Sequence changes in a helical minibinder against a NEAT domain-containing protein

The target was a NEAT domain-containing protein from Bacilli.

Target sequence: MFSKKMFILATVVSSIGFGIAAPNIHADNVANATSSQVSNSAKYTDGMYQVNTTYLKQGTTNASTMGKYMSAVSDVTIKGNTAKLTISANSASSAKMITGFSINGTSGVKNGNSWTFTLPTSVLENTLNGHVDINVIFFTESQPVDVKLDMSSVN

Starting binder sequence: SIKAMQRILEKIESILFKQKRFVEENYGGSKIGKKILKIIDKKLFQVGALQLILEYMEYLEKKAKNN

In silico complex, binder last:
């Protein structure tokens, strides 16, 4: 149990550049070199990141009920100008009743409790326009829900 | 009314989340605790589905008012 938390922390540090963090004992040289090796047209360094995620009532800053049933952390994999965003339900029960999730008109690929989207990196700091498809016994609807990523952790 | 139902469901939801957090913190590693968590999660999703329906009805009301 404790080792799983340490593994997750180590993975996050590795994706942010833990090898860079070891050179961060001499941070000025390695940090500058890493920044120099990232494409000048790329907004973010390639890698895998976990970012805080907020679900909002469409067009507002008010929390959507959807956020209570989703993980507050999402995975973002950056490669050049393309990102893969993976958002997750916070339980298997929640995931079963969510039959679809789209962001900016693009349907996510469901895998277990998660949906994966391919997005341009240029939109990641915007409030993303989402729709969630709910299918419970007698109710099936597509509902708007905005998705906001905290990309400040990615730098 | 929509708001009255929302207030009732929010109270039920708050109680279920408190129960979930209590079971996670005190019994989360046991088989019986995991079974109880599955039951709480099912109830939470049922309450959450009703809340999402009501949130959608609010959205439709605002959309109709703006037309």
């Amino acid at each position: 149990m404790f080792s799983k938390k340490m593994f997750i922390l180590a993975t996050v540090v590795s994706s942010i550049g833990f090898g860079i963090a070891a050179p961060n004992i001499h941070a000025d040289n390695v940090a500058n070199a890493t920044s120099s090796q990232v494409s000048n047209s790329a907004k973010y360094t390639d890698g895998m990141y976990q970012v805080n995620t907020t679900y909002l009532k469409q067009g507002t800053t008010n929390a959507s009920t959807m956020g209570k049933y989703m993980s507050a952390v999402s995975d973002v994999t950056i490669k050049g100008n393309t990102a893969k965003l993976t958002i997750s339900a916070n339980s298997a029960s929640s995931a079963k009743m969510i039959t679809g999730f789209s962001i900016n008109g693009t349907s996510g690929v469901k895998n277990g409790n998660s949906w994966t989207f391919t997005l341009p990196t240029s939109v990641l700091e915007n409030t993303l326009n989402g729709h969630v498809d709910i299918n419970v016994i007698f109710f099936t609807e597509s509902q708007p829900v905005d998705v906001k990523l905290d990309m400040s952790s990615v730098n | 009314s929509i708001k009255a139902m929302q207030r009732i469901l929010e109270k039920i939801e708050s109680i279920l989340f408190k129960q979930k957090r209590f079971v996670e913190e005190n019994y989360g590693g046991s088989k019986i605790g995991k079974k109880i968590l599955k039951i709480i999660d099912k109830k939470l999703f049922q309450v959450g589905a009703l809340q999402l329906i009501l949130e959608y009805m609010e959205y439709l009301e605002k959309k109709a008012k703006n037309n």

Every structure and every effect on binding described here was computed, and none was measured in a laboratory.

1. The first mutant carried two swaps in helix 2 of the binder, L to H at position 44 and L to D at position 52. Together they were predicted to lower affinity for the target by a large margin, so the template remained the starting design. There, L44 made a backbone hydrogen bond to target Y69, and L52 packed against target T65, M66 and I134. The mutant could not be placed reliably on the target, so its own contacts are unknown. A likely reason is the charge of D52, which suits a largely hydrophobic patch poorly.

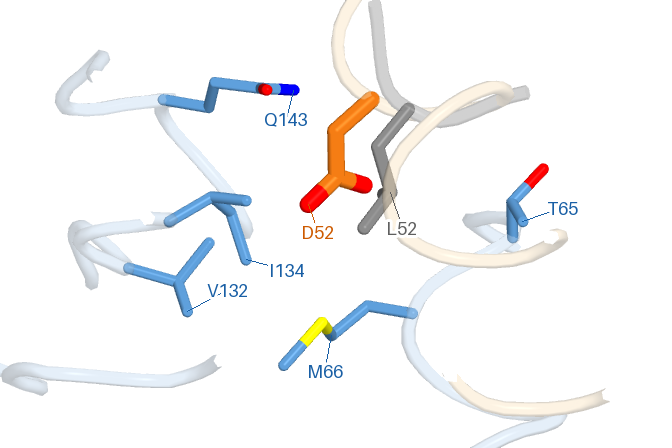
L to D at position 52 of the binder, with the old side chain in gray, the new one in orange and target residues T65, M66, V132, I134 and Q143 in blue; the mutant is laid onto the earlier pose. The close-ups each come from a single predicted structure, whose polar contacts are dashed; the text follows the consensus of the predictions, so the two can differ.

2. The second mutant combined E to Y at position 55 with Y to K at position 56, neighbors in helix 2. Predicted binding showed a large loss relative to the template, which was kept. E55 had packed on target K57 and S64 and hydrogen-bonded to S64, T65 and the backbone of T65. Y56 had packed on target E141 and Q143, with a hydrogen bond to E141. No trustworthy pose emerged for the mutant. The swap at 55 replaced an acid with a bulky ring beside target K57, which probably cost a favorable charge.

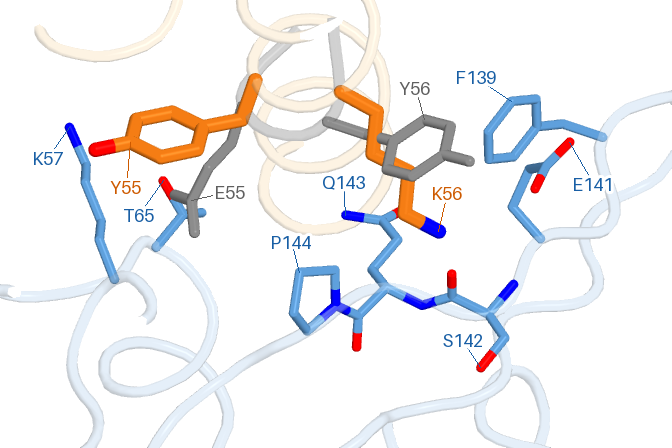
Y to K at position 56 and E to Y at position 55, laid onto the earlier pose, with target residues K57, T65, F139, E141, S142, Q143 and P144.

3. Next came L to S at position 44 and E to T at position 55, both in helix 2. In terms of predicted binding, the pair was a long step backward from the template, which stayed unchanged. The positions at stake were the backbone hydrogen bond from L44 to target Y69 and the polar network of E55 with target S64 and T65. The model gave no dependable placement, so the fate of either is unknown. Threonine is shorter than glutamate and uncharged, and so was probably a poor substitute at 55.

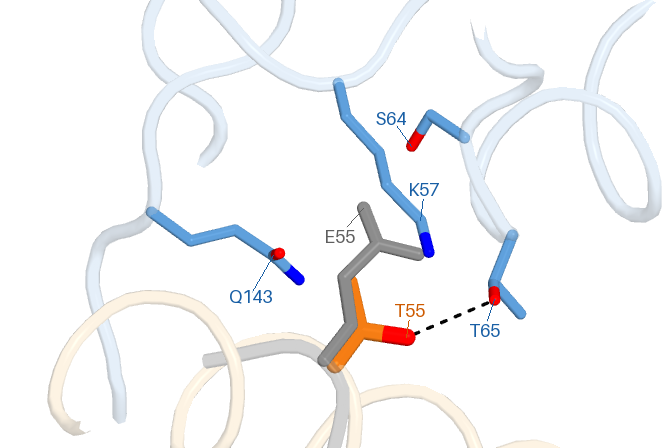
E to T at position 55 of the binder, with target residues K57, S64, T65 and Q143.

4. This mutant paired G to D at position 48 with I to V at position 53, again in helix 2. The target was predicted to associate with it far less readily than with the template, and neither swap was kept. G48 had made a backbone hydrogen bond to target Y69, while I53 had packed on target F139. The mutant's pose was too uncertain to read contacts from. Valine is only slightly smaller than isoleucine, so the side chain added at G48 seems the likelier problem, though the two swaps were not separated.

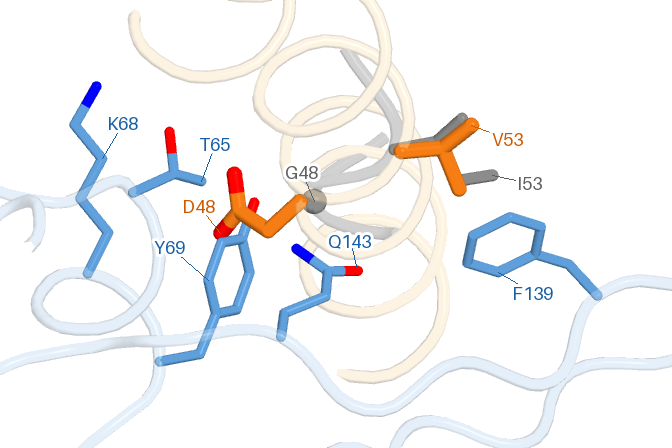
G to D at position 48 and I to V at position 53, laid onto the earlier pose, with target residues T65, K68, Y69, F139 and Q143.

5. Here E to D at position 13, in helix 1, was joined by I to K at position 53, in helix 2. The pair was predicted to raise affinity for the target by a large margin, and both swaps entered the template. D13 kept the salt bridge to target K68 but lost the hydrogen bond E13 had made to Y69. K53 still packed on target F139. The binder also shifted: F17 lost its packing on K68 and Y69, whereas F45 now packed on Y69, and both F45 and A49 gained backbone hydrogen bonds to it. The gain may owe much to this resettling around Y69, but neither swap can be credited alone.

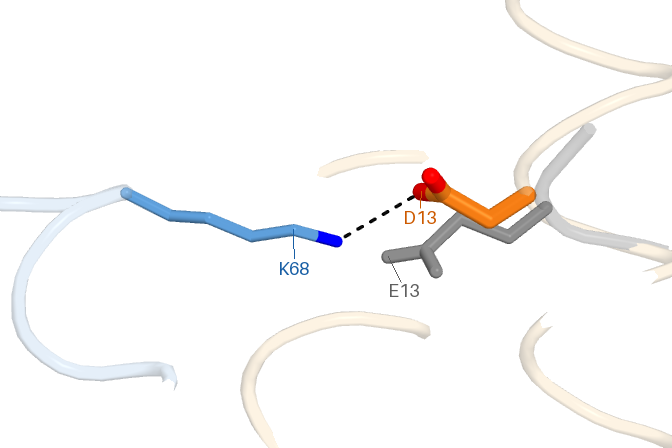
E to D at position 13 of the binder, with target residue K68; the old binder is laid onto the new pose.

6. The following mutant changed E to G at position 55 and E to F at position 58, both in helix 2. Binding to the target was predicted to suffer a large loss relative to the template, which was retained. In it, E55 packed on target K57 and S64 and hydrogen-bonded around S64 and T65, while E58 formed a salt bridge with K57. The mutant had no reliable pose. Both swaps removed a negative charge near the positive K57, a plausible source of the loss.

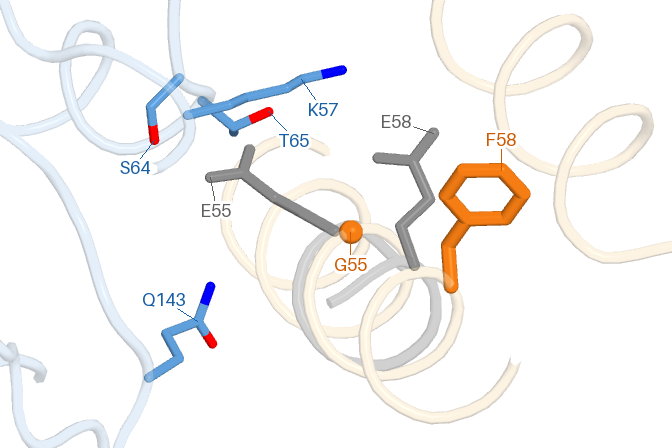
E to G at position 55 and E to F at position 58, laid onto the earlier pose, with target residues K57, S64, T65 and Q143.

7. Two further helix 2 positions were then altered, Q to M at position 46 and A to Q at position 49. In terms of predicted binding, this was a clear improvement over the template, and both swaps were carried forward. Q46 had made only a marginal contact with target F138, whereas M46 packed against it. Q49 kept the backbone hydrogen bond to target Y69 that A49 had made, but its packing moved from F138 to V136 as the binder shifted. Methionine is more hydrophobic than glutamine and so probably suits F138 better, although the share due to each swap is unresolved.

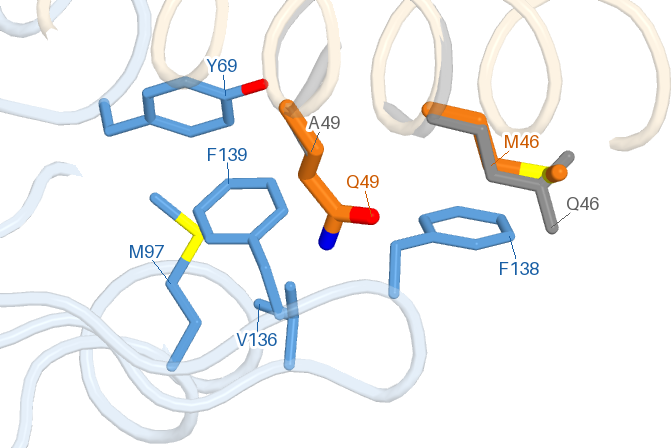
A to Q at position 49 and Q to M at position 46, with target residues Y69, M97, V136, F138 and F139.

8. F to M at position 45 and E to D at position 55 were introduced together in helix 2. The mutant was predicted to bind the target far more weakly than the template, which stood. F45 had packed on target Y69, S93, S94 and M97 and made a backbone hydrogen bond to Y69; M45 kept only the packing on Y69. D55 formed a new salt bridge with K57 and still hydrogen-bonded to T65, but lost its contacts with S64. The whole pose differed. Replacing the aromatic ring at 45 probably cost more than the new salt bridge returned.

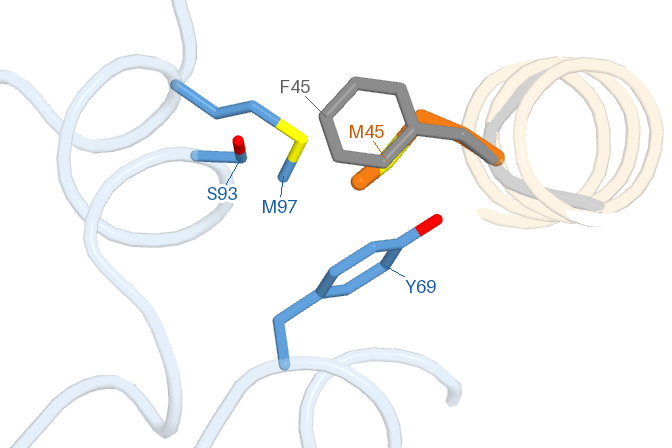
F to M at position 45 of the binder, with target residues Y69, S93 and M97; the old binder is laid onto the new pose.

9. This mutant joined D to L at position 13, in helix 1, with K to R at position 62, near the end of helix 2. The target was predicted to associate with it less readily than with the template, and the swaps were dropped. D13 had held a salt bridge with target K68, which L13 scarcely touched. R62 gained a hydrogen bond to the backbone of target Q58, where K62 had made no steady contact. Leucine has no charge to pair with K68, and that loss apparently outweighed the gain at 62.

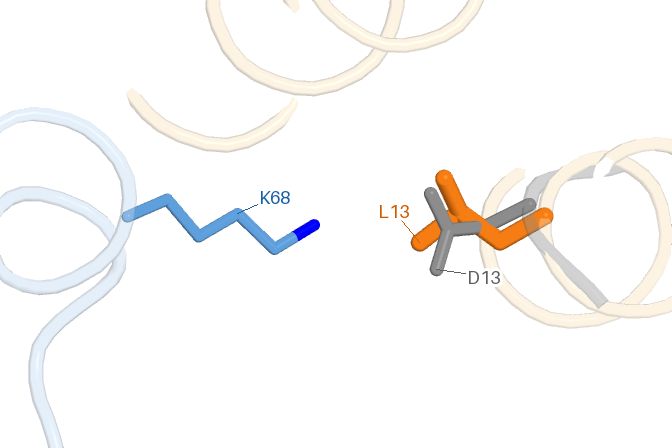
D to L at position 13 of the binder, with target residue K68; the old binder is laid onto the new pose.

10. M to I at position 46 and E to N at position 58 came next, both in helix 2. Predicted binding was at parity with the template, which was left as it was. I46 packed on target F138 just as M46 had, which fits the hydrophobic character the two residues share. N58 lost the salt bridge that E58 had made with target K57 and gained no steady contact. That bridge may therefore contribute little here, unless isoleucine quietly compensated for it.

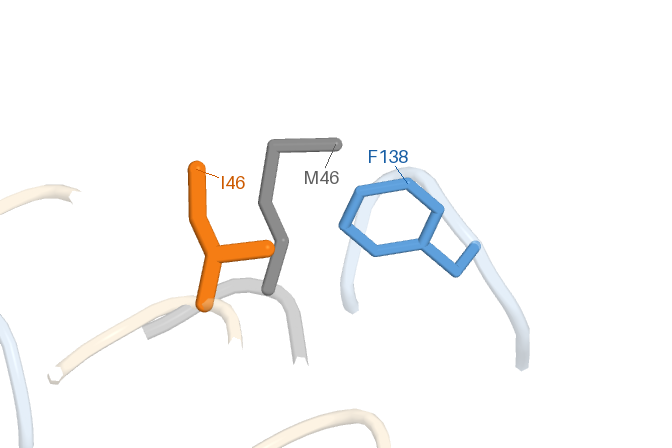
M to I at position 46 of the binder, with target residue F138.

11. The next mutant held K to M at position 53 and E to T at position 55, in helix 2. It was predicted to lower affinity for the target greatly, and the template did not change. K53 had packed on target F139 and formed a salt bridge with E141; M53 packed on F139 and V136 but had no charge to offer E141. T55 lost every contact E55 had made with K57, S64 and T65, and touched Q143 instead. With the pose also altered, the loss of two charged side chains is a reasonable but unproven explanation.

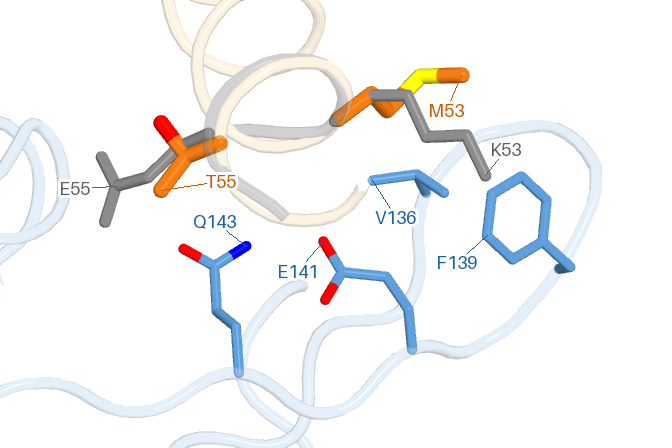
E to T at position 55 and K to M at position 53, with target residues V136, F139, E141 and Q143; the old binder is laid onto the new pose.

12. Larger aromatic residues were then placed in helix 2, with Q to F at position 49 and L to W at position 52. The result was a large predicted loss relative to the template, which was kept. F49 retained the backbone hydrogen bond to target Y69 and the packing on V136, and added F139. W52 touched more of the target than L52 had, including M97, I98 and V132, but the backbone hydrogen bond to Q143 disappeared, as did the packing of Q51 on T65. The wider contacts do not explain the loss; the added bulk may have fitted badly.

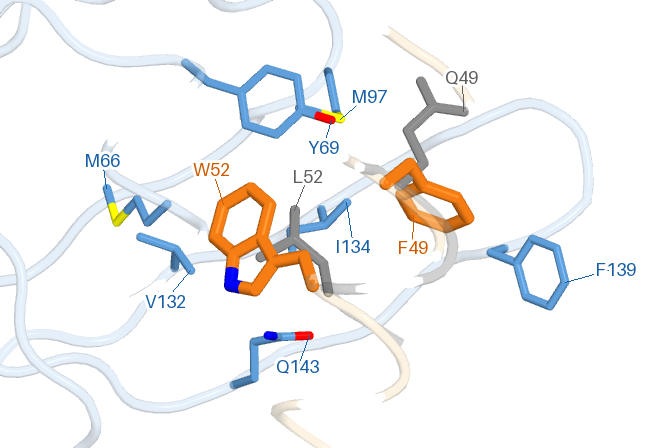
L to W at position 52 and Q to F at position 49, with target residues M66, Y69, M97, V132, I134, F139 and Q143.

13. D to E at position 13, which restored the original helix 1 residue, was combined with F to H at position 45 in helix 2. In terms of predicted binding, the mutant was a step backward from the template, and neither swap was adopted. E13 maintained the salt bridge with target K68. H45 kept the backbone hydrogen bond to Y69 and packing on Y69 and S93, but lost S94 and M97, while Q49 picked up M97. Histidine is smaller and more polar than phenylalanine, which may explain the weaker packing.

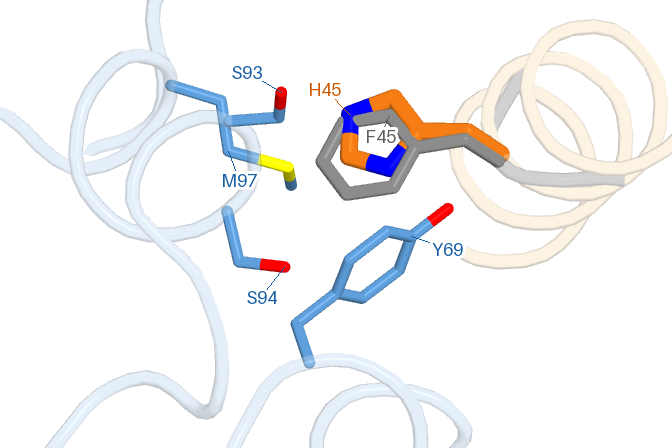
F to H at position 45 of the binder, with target residues Y69, S93, S94 and M97; the old binder is laid onto the new pose.

14. Both acids near target K57 were changed in this mutant, E to D at position 55 and E to S at position 58. The pair was predicted to lower affinity for the target, and the template was retained. D55 formed a salt bridge with K57 and a hydrogen bond to T65, but lost the contacts with S64 and the hydrogen bond to the backbone of T65. S58 made no steady contact in place of the E58 salt bridge. Aspartate is shorter than glutamate and probably could not span the same set of partners.

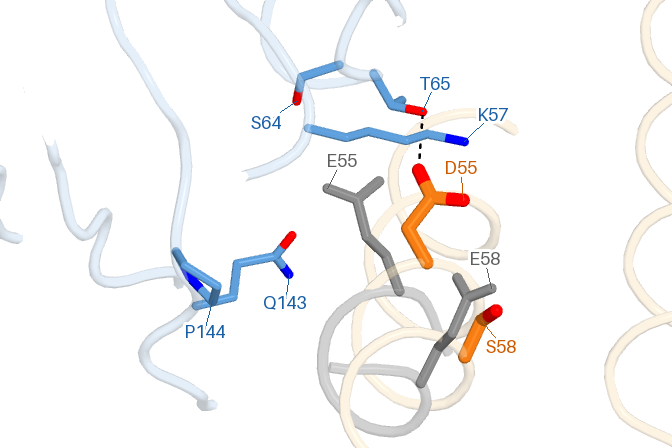
E to D at position 55 and E to S at position 58, with target residues K57, S64, T65, Q143 and P144.

15. F to Q at position 45 and Q to A at position 51 were tested together in helix 2. The target was predicted to associate far less readily with this mutant than with the template, which was unchanged. Q45 only grazed target Y69, losing the packing on S93, S94 and M97 and the backbone hydrogen bond. A51 lost the hydrogen bond Q51 had made to target K68 and nearly all contact with T65. A new backbone hydrogen bond from G48 to Y69 did not make up the deficit. Losing a large aromatic side chain at 45 probably mattered, though A51 also gave up contacts.

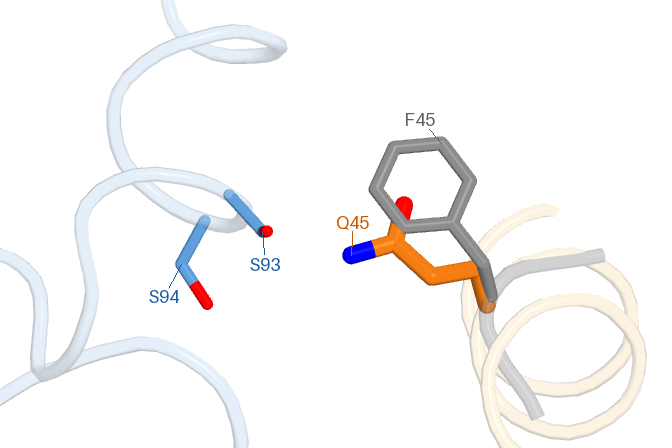
F to Q at position 45 of the binder, with target residues S93 and S94; the old binder is laid onto the new pose.

16. L to N at position 52 and Y to I at position 56 formed the next helix 2 pair. Predicted binding fell far below that of the template, which was kept. L52 had packed on target T65, M66, Y69 and I134 and made a backbone hydrogen bond to Q143, while Y56 had packed on E141, Q143 and P144. The mutant's pose could not be trusted, so its replacement contacts are unknown. Polar asparagine was probably ill suited to the hydrophobic surroundings of position 52.

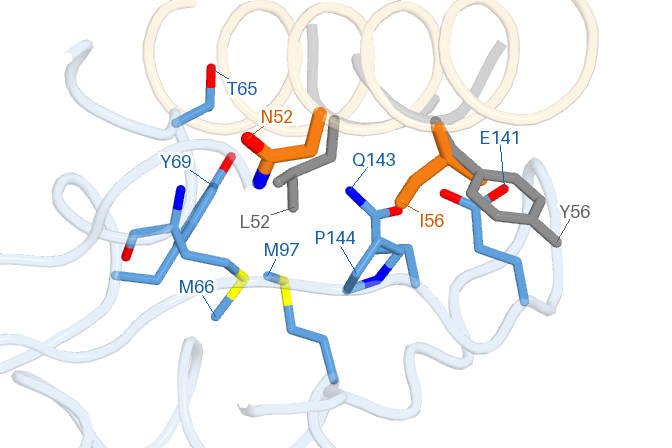
L to N at position 52 and Y to I at position 56, laid onto the earlier pose, with target residues T65, M66, Y69, M97, E141, Q143 and P144.

17. Two conservative swaps followed in helix 2, F to Y at position 45 and L to I at position 52. In terms of predicted binding, they were nevertheless a long step backward from the template, and both were discarded. Y45 still packed on target Y69 and M97 but lost S93, S94 and its backbone hydrogen bond to Y69; Q49 lost its own such bond as well. I52 kept most of its contacts, exchanging I134 for M97 and F139. The loss of both backbone hydrogen bonds to Y69 offers a plausible explanation.

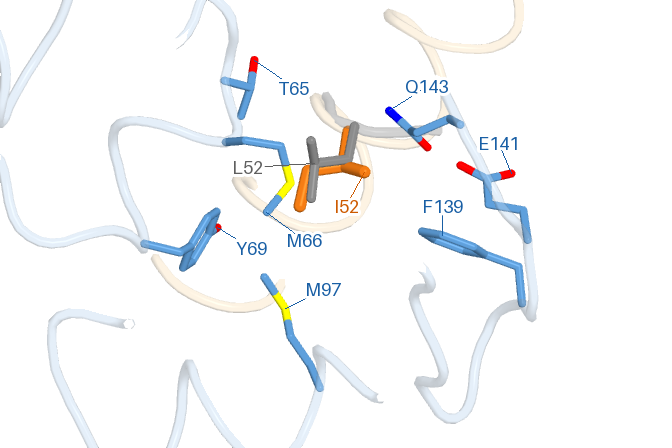
L to I at position 52 of the binder, with target residues T65, M66, Y69, M97, F139, E141 and Q143.

18. The last mutant carried Q to M at position 51 and L to Q at position 52, adjacent in helix 2. It was predicted to lower affinity for the target by a large margin, leaving the template as it was. Q51 had packed on target T65 and hydrogen-bonded to K68, and L52 had filled the patch formed by T65, M66, Y69 and I134. No dependable pose was obtained. The pair put a polar residue at the hydrophobic position and a nonpolar one where a hydrogen bond had been, a likely mismatch on both counts.

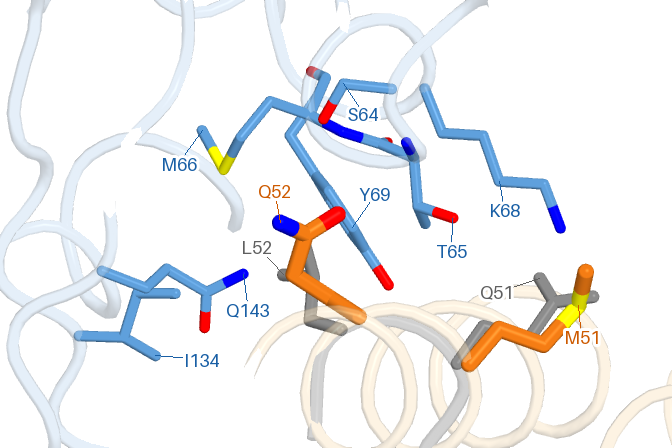
L to Q at position 52 and Q to M at position 51, laid onto the earlier pose, with target residues S64, T65, M66, K68, Y69, I134 and Q143.

The best design overall was therefore the mutant from the seventh trial, which combined D13, M46, Q49 and K53 and was predicted to bind far better than the starting design.

Final binder sequence: SIKAMQRILEKIDSILFKQKRFVEENYGGSKIGKKILKIIDKKLFMVGQLQLKLEYMEYLEKKAKNN

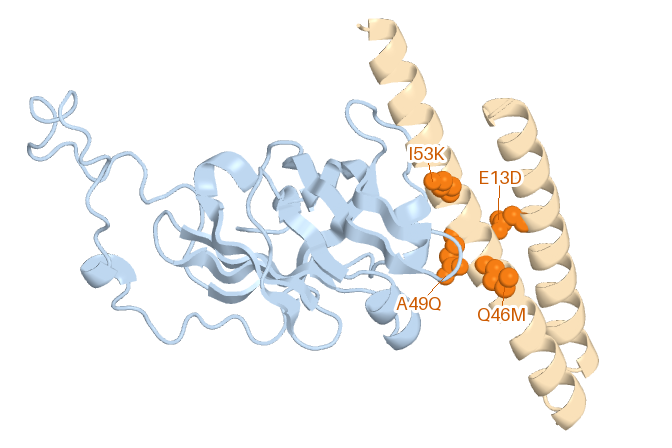
The whole final complex, with the target in pale blue, the binder in pale orange and the side chains that differ from the start as orange spheres.

For this target, the predictions favored a binder whose second helix carries most of the interface. Position 52 called for leucine against target T65, M66, Y69 and I134: polar, charged, bulkier and even isoleucine replacements all accompanied large losses. Position 45 called for phenylalanine against Y69, S93, S94 and M97, and none of M, H, Q or Y served as well. Position 55 called for glutamate, whose length and charge suited K57, S64 and T65; even aspartate appeared only in weaker mutants. These swaps were always paired with others, so their separate costs remain uncertain.

Around this core, the predictions favored an acid at position 13 to face K68, a hydrophobic residue such as M or I at 46 against F138, and lysine at 53, which can pack on F139 and pair with E141. Glutamine at 49 arrived in a favorable pair, while phenylalanine there came with a loss. Keeping L44, G48, Q51 and Y56 also appeared prudent, on thinner evidence. The salt bridge from E58 to K57 seemed less critical, since one mutant without it held level. What the predictions advised against was polarity at position 52, loss of the ring at 45, loss of the acid at 55, and any change that disturbs the backbone hydrogen bonds to Y69. More contacts alone were no guarantee of stronger predicted binding.